Shaping a minibinder against a bacterial 1-phosphofructokinase

The target was 1-phosphofructokinase from Ruminococcus flavefaciens, an enzyme that phosphorylates fructose 1-phosphate, and the sequence used may be just one domain of it. The site was a largely nonpolar helical surface bordered by loops, with several charged residues around it.

Target sequence: MSIFRTDSILLKPNDRELGEIFGAELTTPEQAAGYAEKLRGMGARNVLLSMAEKGAVLLDENGVLHKCGVCSGTVRNSVGAGDSMVAGFVAGAVNGDYDYALKLGTACGGATVFSDGLAKRPLIDELMKQL

Starting binder, 82 residues long: QPFEFSEDTSIDEILEFFEEEIEEVAKELGMSSEELVTLFKKAYEKDPSFVLAFFNIAIQFDNPEAFEAFMENLLERFEQSQ

The two are predicted to dock like this:
Amino acid sequence: MSIFRTDSILLKPNDRELGEIFGAELTTPEQAAGYAEKLRGMGARNVLLSMAEKGAVLLDENGVLHKCGVCSGTVRNSVGAGDSMVAGFVAGAVNGDYDYALKLGTACGGATVFSDGLAKRPLIDELMKQL
Amino acid sequence: QPFEFSEDTSIDEILEFFEEEIEEVAKELGMSSEELVTLFKKAYEKDPSFVLAFFNIAIQFDNPEAFEAFMENLLERFEQSQ
């Protein structure tokens, strides 16, 4: 399974992939932190787990746990939200500020969900203000 | 002037827009630009929404270090054993 390659800067499993690995869905931040620790123990660098309306958790490559809330908006299209979240994390992580990277990933994912098309910078910036 | 992608933007348009950045990244990775373009086209064939999301976000942040990180992450996800 390609999501378990340890050479990628970020591992972000979706719900199906988590079900395949752990046989369960995320329901609490404590579960997410525990699963993230297991995935890092298997070799992942940074692990991002999204809990939908309960926000997201990042366990970074230094073993530091970060948490982020959710963006508010009207759902228009969920296609590619996880991919945009990964892309936003990568953009935000270039200077090693993983709390910022988590927030930017969350805003990019949110902007995708709240747009009819591809996420645009003005909406991403607006959503960053919520976080 | 910000360049904006749409869902109708082709992979060829994306690669043309980023031509100079791709040349710089290919040099740093020790491969030709043609090899890197081929890898991106293969990635696009396998997962167009993922590739579009990455390049769409890359263009929003106009940061050479972020672009390089995008390219490395993309290649790591779609790299086959050589």

The binder faced the site mainly with its third and fourth helices. Its third helix ran past target D83, A87, L118 and R121, while its fourth lay near target V90 and V94. The structures and binding effects here are model predictions, and experiments might show something different. Each round mutated the template, meaning the best design so far, and every mutation named is in the binder.

In the first round, upon Q80A, the complex was predicted to form about as readily as before. Neither glutamine nor alanine at this loop position kept a lasting contact with the target, so there was probably little to lose. The starting design remained the template.

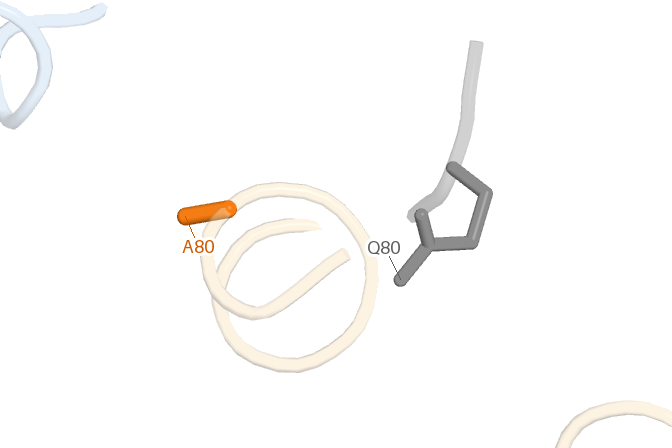
Q80A, with no target residue near enough to draw; in the close-ups, the old side chain is gray, the new one orange and target residues blue. Each close-up shows one of several predicted models, with close polar atoms joined by dashes; the description keeps to bonds found in a majority of the models.

Next, S6T and R77K together spared predicted affinity. Serine and threonine at loop position 6 both just grazed target L118. Binder R77, in the fourth helix, had brushed target S8, and lysine gave up that faint contact while keeping the positive charge. Neither conservative swap was carried forward.

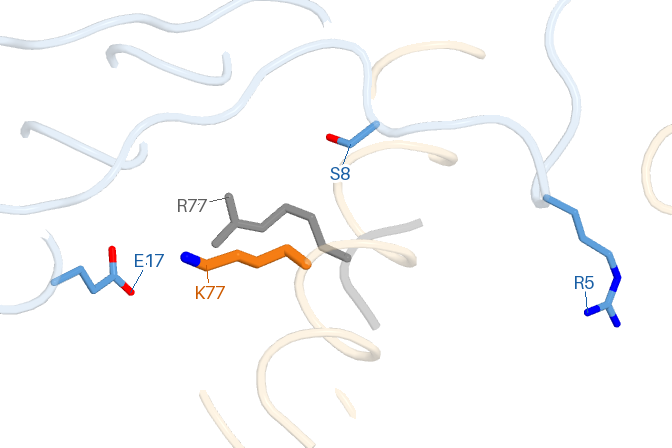
R77K with target R5, S8 and E17.

Q60L made predicted binding weaker. In the third helix, binder Q60 had rested against target K120 and R121 and formed hydrogen bonds with R121 through both its backbone and its side chain. Leucine kept the packing and the backbone bond, but had no amide to reach the backbone of R121. That missing bond likely explained the loss, and glutamine stayed.

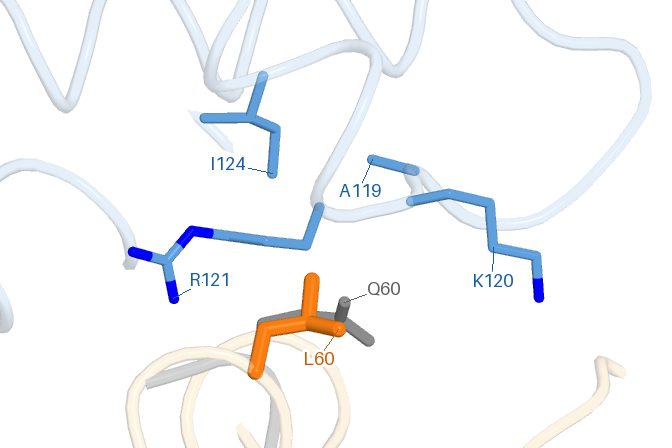
Q60L with target A119, K120, R121 and I124.

A53I was flagged as a possible no-op for affinity. The alanine, also in the third helix, had sat against target D83, and isoleucine reached target G80 and S84 as well. There was evidently room, but these small or polar neighbors may have offered little to a greasy side chain. The template was unchanged.

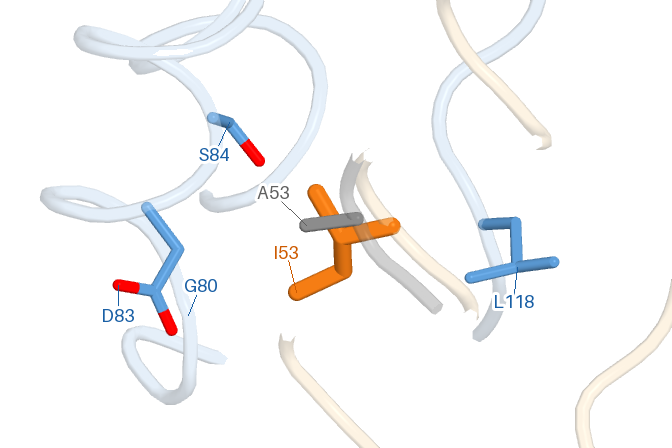
A53I with target G80, D83, S84 and L118.

The variant with F61W and E65K was expected to bind about as well as the template. Binder F61, in the third helix, had nestled among target A91, L104, C108 and R121. Tryptophan traded C108 for I124 and kept the rest, suggesting that the pocket could hold a larger ring. In the fourth helix, lysine leaned on target V94 just as glutamate had. The pair was set aside.

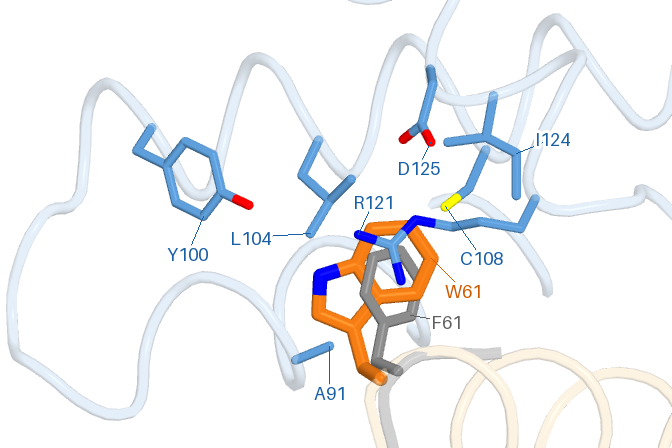
F61W with target A91, L104, C108, R121 and I124.

Predicted binding after F61D was much weaker, and the model could no longer place the binder reliably. Aspartate removed the ring and brought a charge to a mostly nonpolar pocket, where shedding water would be costly. Target R121 nearby apparently did not compensate, so phenylalanine stayed.

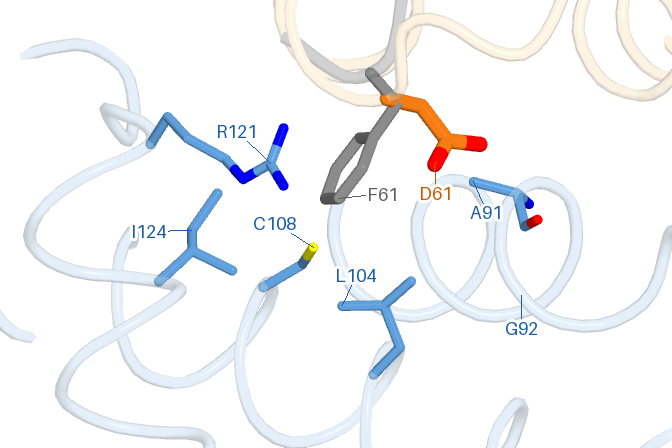
F61D with target A91, L104, C108, R121 and I124.

Upon E7Y and Q80A, the modelled complex formed about as readily as the template's. Binder E7 had only skimmed the target's loops. Tyrosine hydrogen-bonded to target N77 and lay against G117 and L118, and binder N56 gained a bond to target K120. A80 again made no lasting contact. The added contacts brought no clear benefit, and neither mutation was kept.

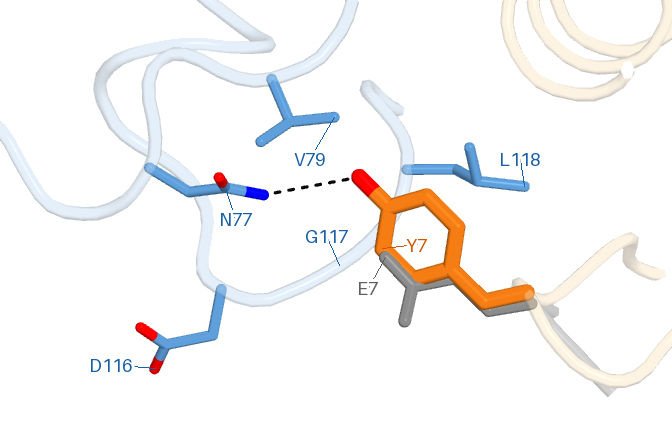
E7Y with target N77, V79, D116, G117 and L118.

The I57Q mutation severely compromised predicted affinity. Binder I57, in the third helix, had pressed against target A87 and C108, and glutamine touched the same residues. The difference was probably chemical, since an amide tucked against nonpolar neighbors loses its bonds to water without replacing them. Isoleucine was retained.

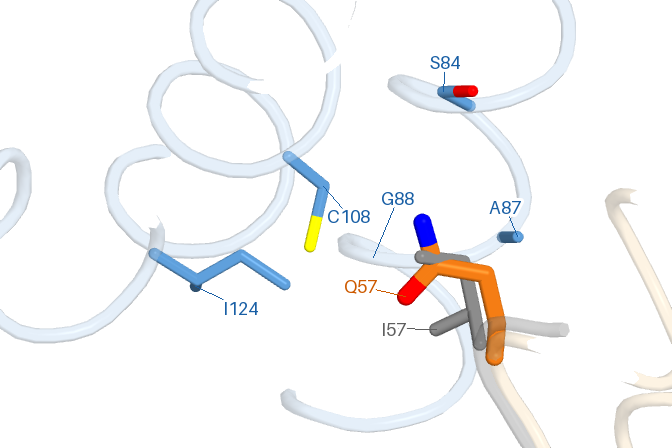
I57Q with target S84, A87, G88, C108 and I124.

R77L made predicted binding far weaker, leaving no dependable docking arrangement. The arginine's light touch on target S8 could hardly explain this. Since lysine had been tolerated, a positive or simply polar side chain may have mattered here, perhaps to the binder's own structure. The mutation was dropped.

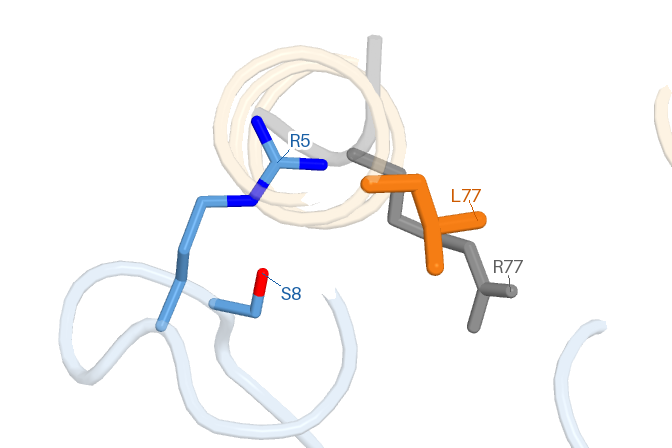
R77L with target R5 and S8.

S6T with N56S was flagged for a possible affinity loss. Position 6 still only grazed target L118. Binder N56, in the third helix, had touched L118 and hydrogen-bonded to the backbone of target A119, and the shorter serine kept only the L118 contact. S6T had been tolerated in another pairing, so the lost bond was the likelier cause. Neither was adopted.

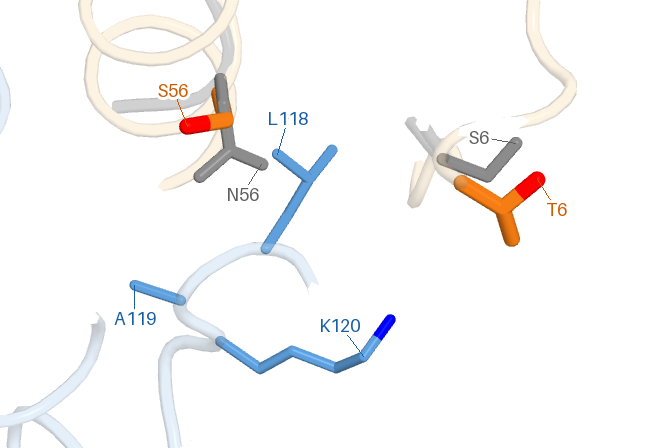
N56S and S6T with target L118, A119 and K120.

The F5Q variant was expected to bind less tightly than the template. Binder F5, in the opening loop, had hydrogen-bonded to target K120 through its backbone, whereas glutamine made no lasting contact. Glutamine has the same backbone atoms, so the ring may have helped hold the loop in position. F5 stayed.

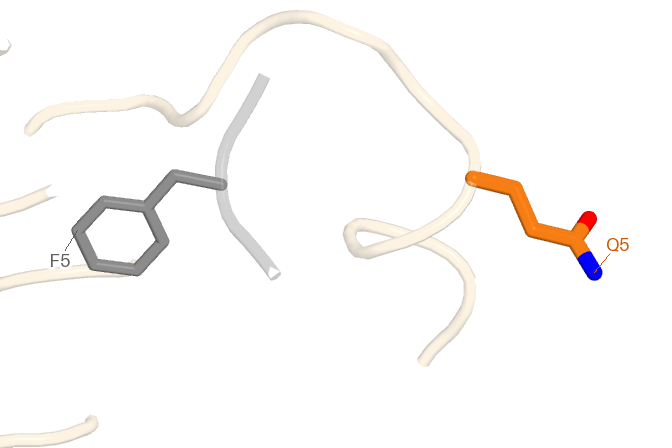
F5Q, with no target residue near enough to draw.

Predicted binding after F61W and N73I was weaker, and the binder docked differently. Binder N73, in the fourth helix, had lain against target I9 and V90. Isoleucine instead met target A91, R121 and I124, in the pocket F61 had occupied, while W61 moved to target A87 and L118. Tryptophan had fitted earlier, so the new greasy patch at 73 may have encouraged the shift, though N73I was never tried alone. Both were discarded.

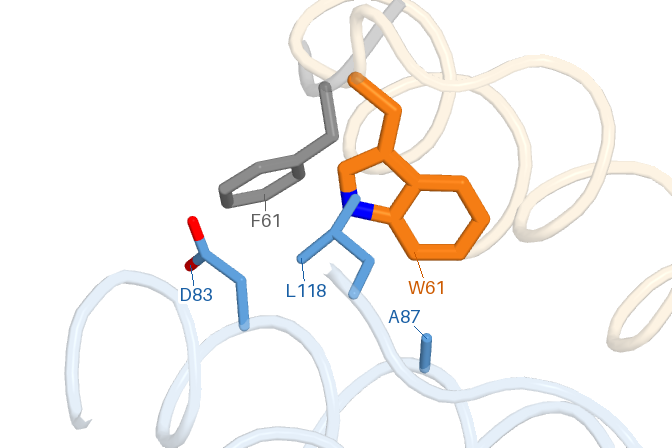
F61W with target D83, A87 and L118.

Upon R77I, the complex was predicted to form far less readily, with no trustworthy placement of the binder. As with leucine, losing a faint contact with target S8 did not account for it. The result reinforced the idea that this position disfavored nonpolar side chains, and arginine remained.

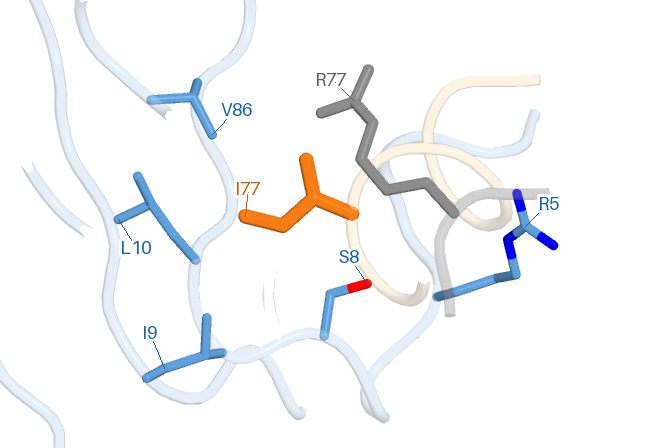
R77I with target R5, S8, I9, L10 and V86.

The S49D and E79A mutations together spared predicted affinity. Binder S49, in the third helix, had brushed target D83, and aspartate brushed both D83 and target V79. Binder loop position 79 had no lasting contact before or after. Binder E4 gained a salt bridge to target K120, which might have offset any repulsion between the aspartates. The template stayed as it was.

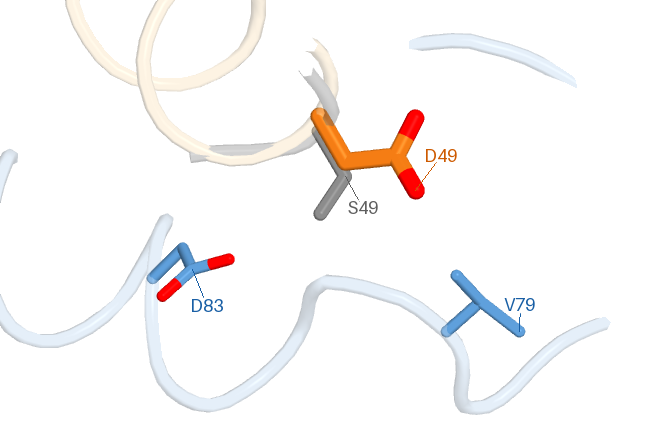
S49D with target V79 and D83.

N56M with E79D made predicted binding much weaker, and the model found no convincing complex. Methionine could not reproduce the asparagine's hydrogen bond to target A119, while binder E79 had no lasting contact to lose. That made position 56 the main suspect, without isolating it. Neither mutation was kept.

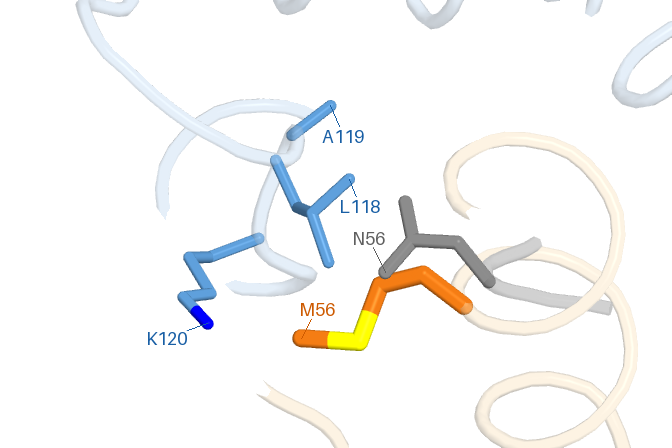
N56M with target L118, A119 and K120.

N56T was flagged for a possible large affinity loss. Threonine still touched target L118 but lost the bond to the A119 backbone. Binder F5 also lost its bond to target K120, and new contacts from binder F5 and F50 did not make up the difference. Together with the serine and methionine results, this suggested that the reach and amide of asparagine both mattered. N56 stayed.

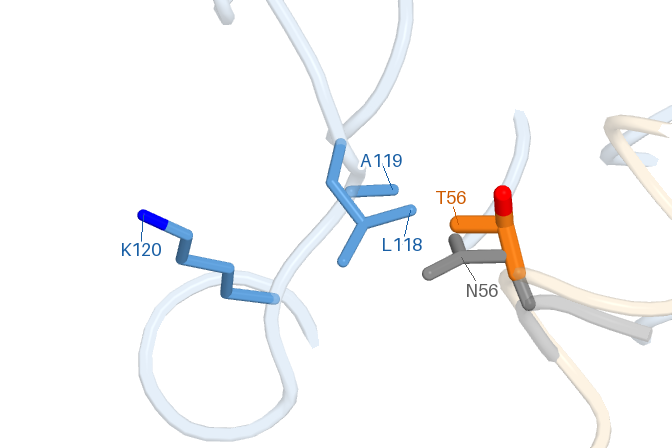
N56T with target L118, A119 and K120.

The A66I variant was expected to bind more tightly than the template. In the fourth helix, alanine had scarcely reached target A91 and V94, while isoleucine settled against both. Binder F61 lost contact with A91 and binder E76 with target S8, but covering this nonpolar patch apparently outweighed that. The A66I design became the template.

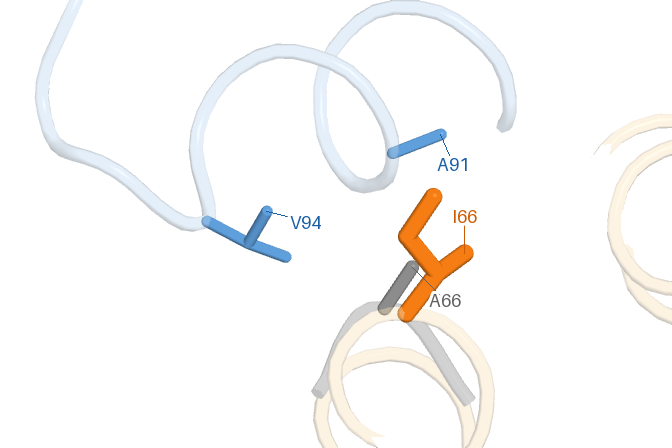
A66I with target A91 and V94.

Predicted binding after E7Y and F70M was much stronger than that of the new template. Tyrosine again bonded to target N77 and covered G117 and L118. In the fourth helix, methionine kept phenylalanine's contacts with target A87, V90 and A91. Meanwhile binder F54 reached target V90, F61 regained target A91, and N56 bonded to target K120. The flexible methionine may have let its neighbors settle closer. E7Y had made little difference earlier, but with another partner and template, so neither mutation could take sole credit. Both were kept.

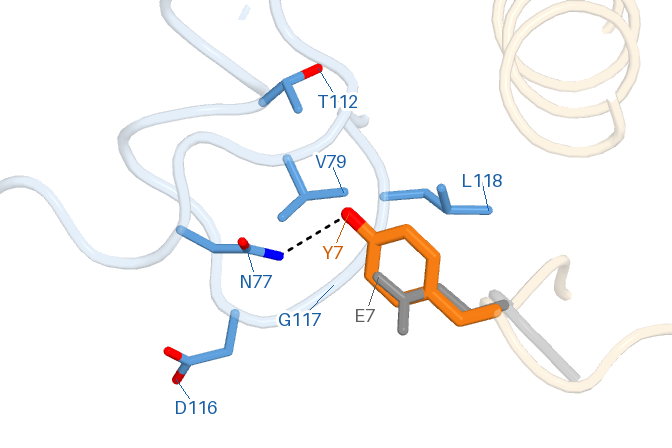
E7Y with target N77, V79, T112, D116, G117 and L118.

The best design therefore carried E7Y, A66I and F70M. It had a confidently modelled interface and was predicted to bind far better than the starting binder.

Final sequence: QPFEFSYDTSIDEILEFFEEEIEEVAKELGMSSEELVTLFKKAYEKDPSFVLAFFNIAIQFDNPEIFEAMMENLLERFEQSQ

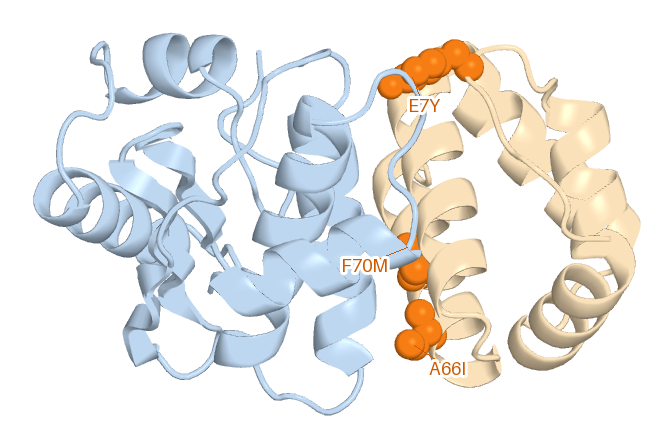
The whole final complex, with the target pale blue, the binder pale orange and side chains that differ from the start as orange spheres.

For this target, the predictions favored a close-fitting nonpolar center, with isoleucine at binder position 57 against target A87 and C108, an aromatic ring at 61 near target L104, and isoleucine at 66 over target A91 and V94. Methionine at 70 and tyrosine at 7 were favored as a pair. Along the target loop, they favored amides at binder 56 and 60 to bond with the backbone of A119 and R121, and phenylalanine at binder 5.

They argued against polar or charged side chains at binder 57 and 61, replacing either amide, and nonpolar side chains at binder 77 or, less certainly, 73. Extra bulk was predicted to pay off over the target's nonpolar helix surface, but not beside its charged D83.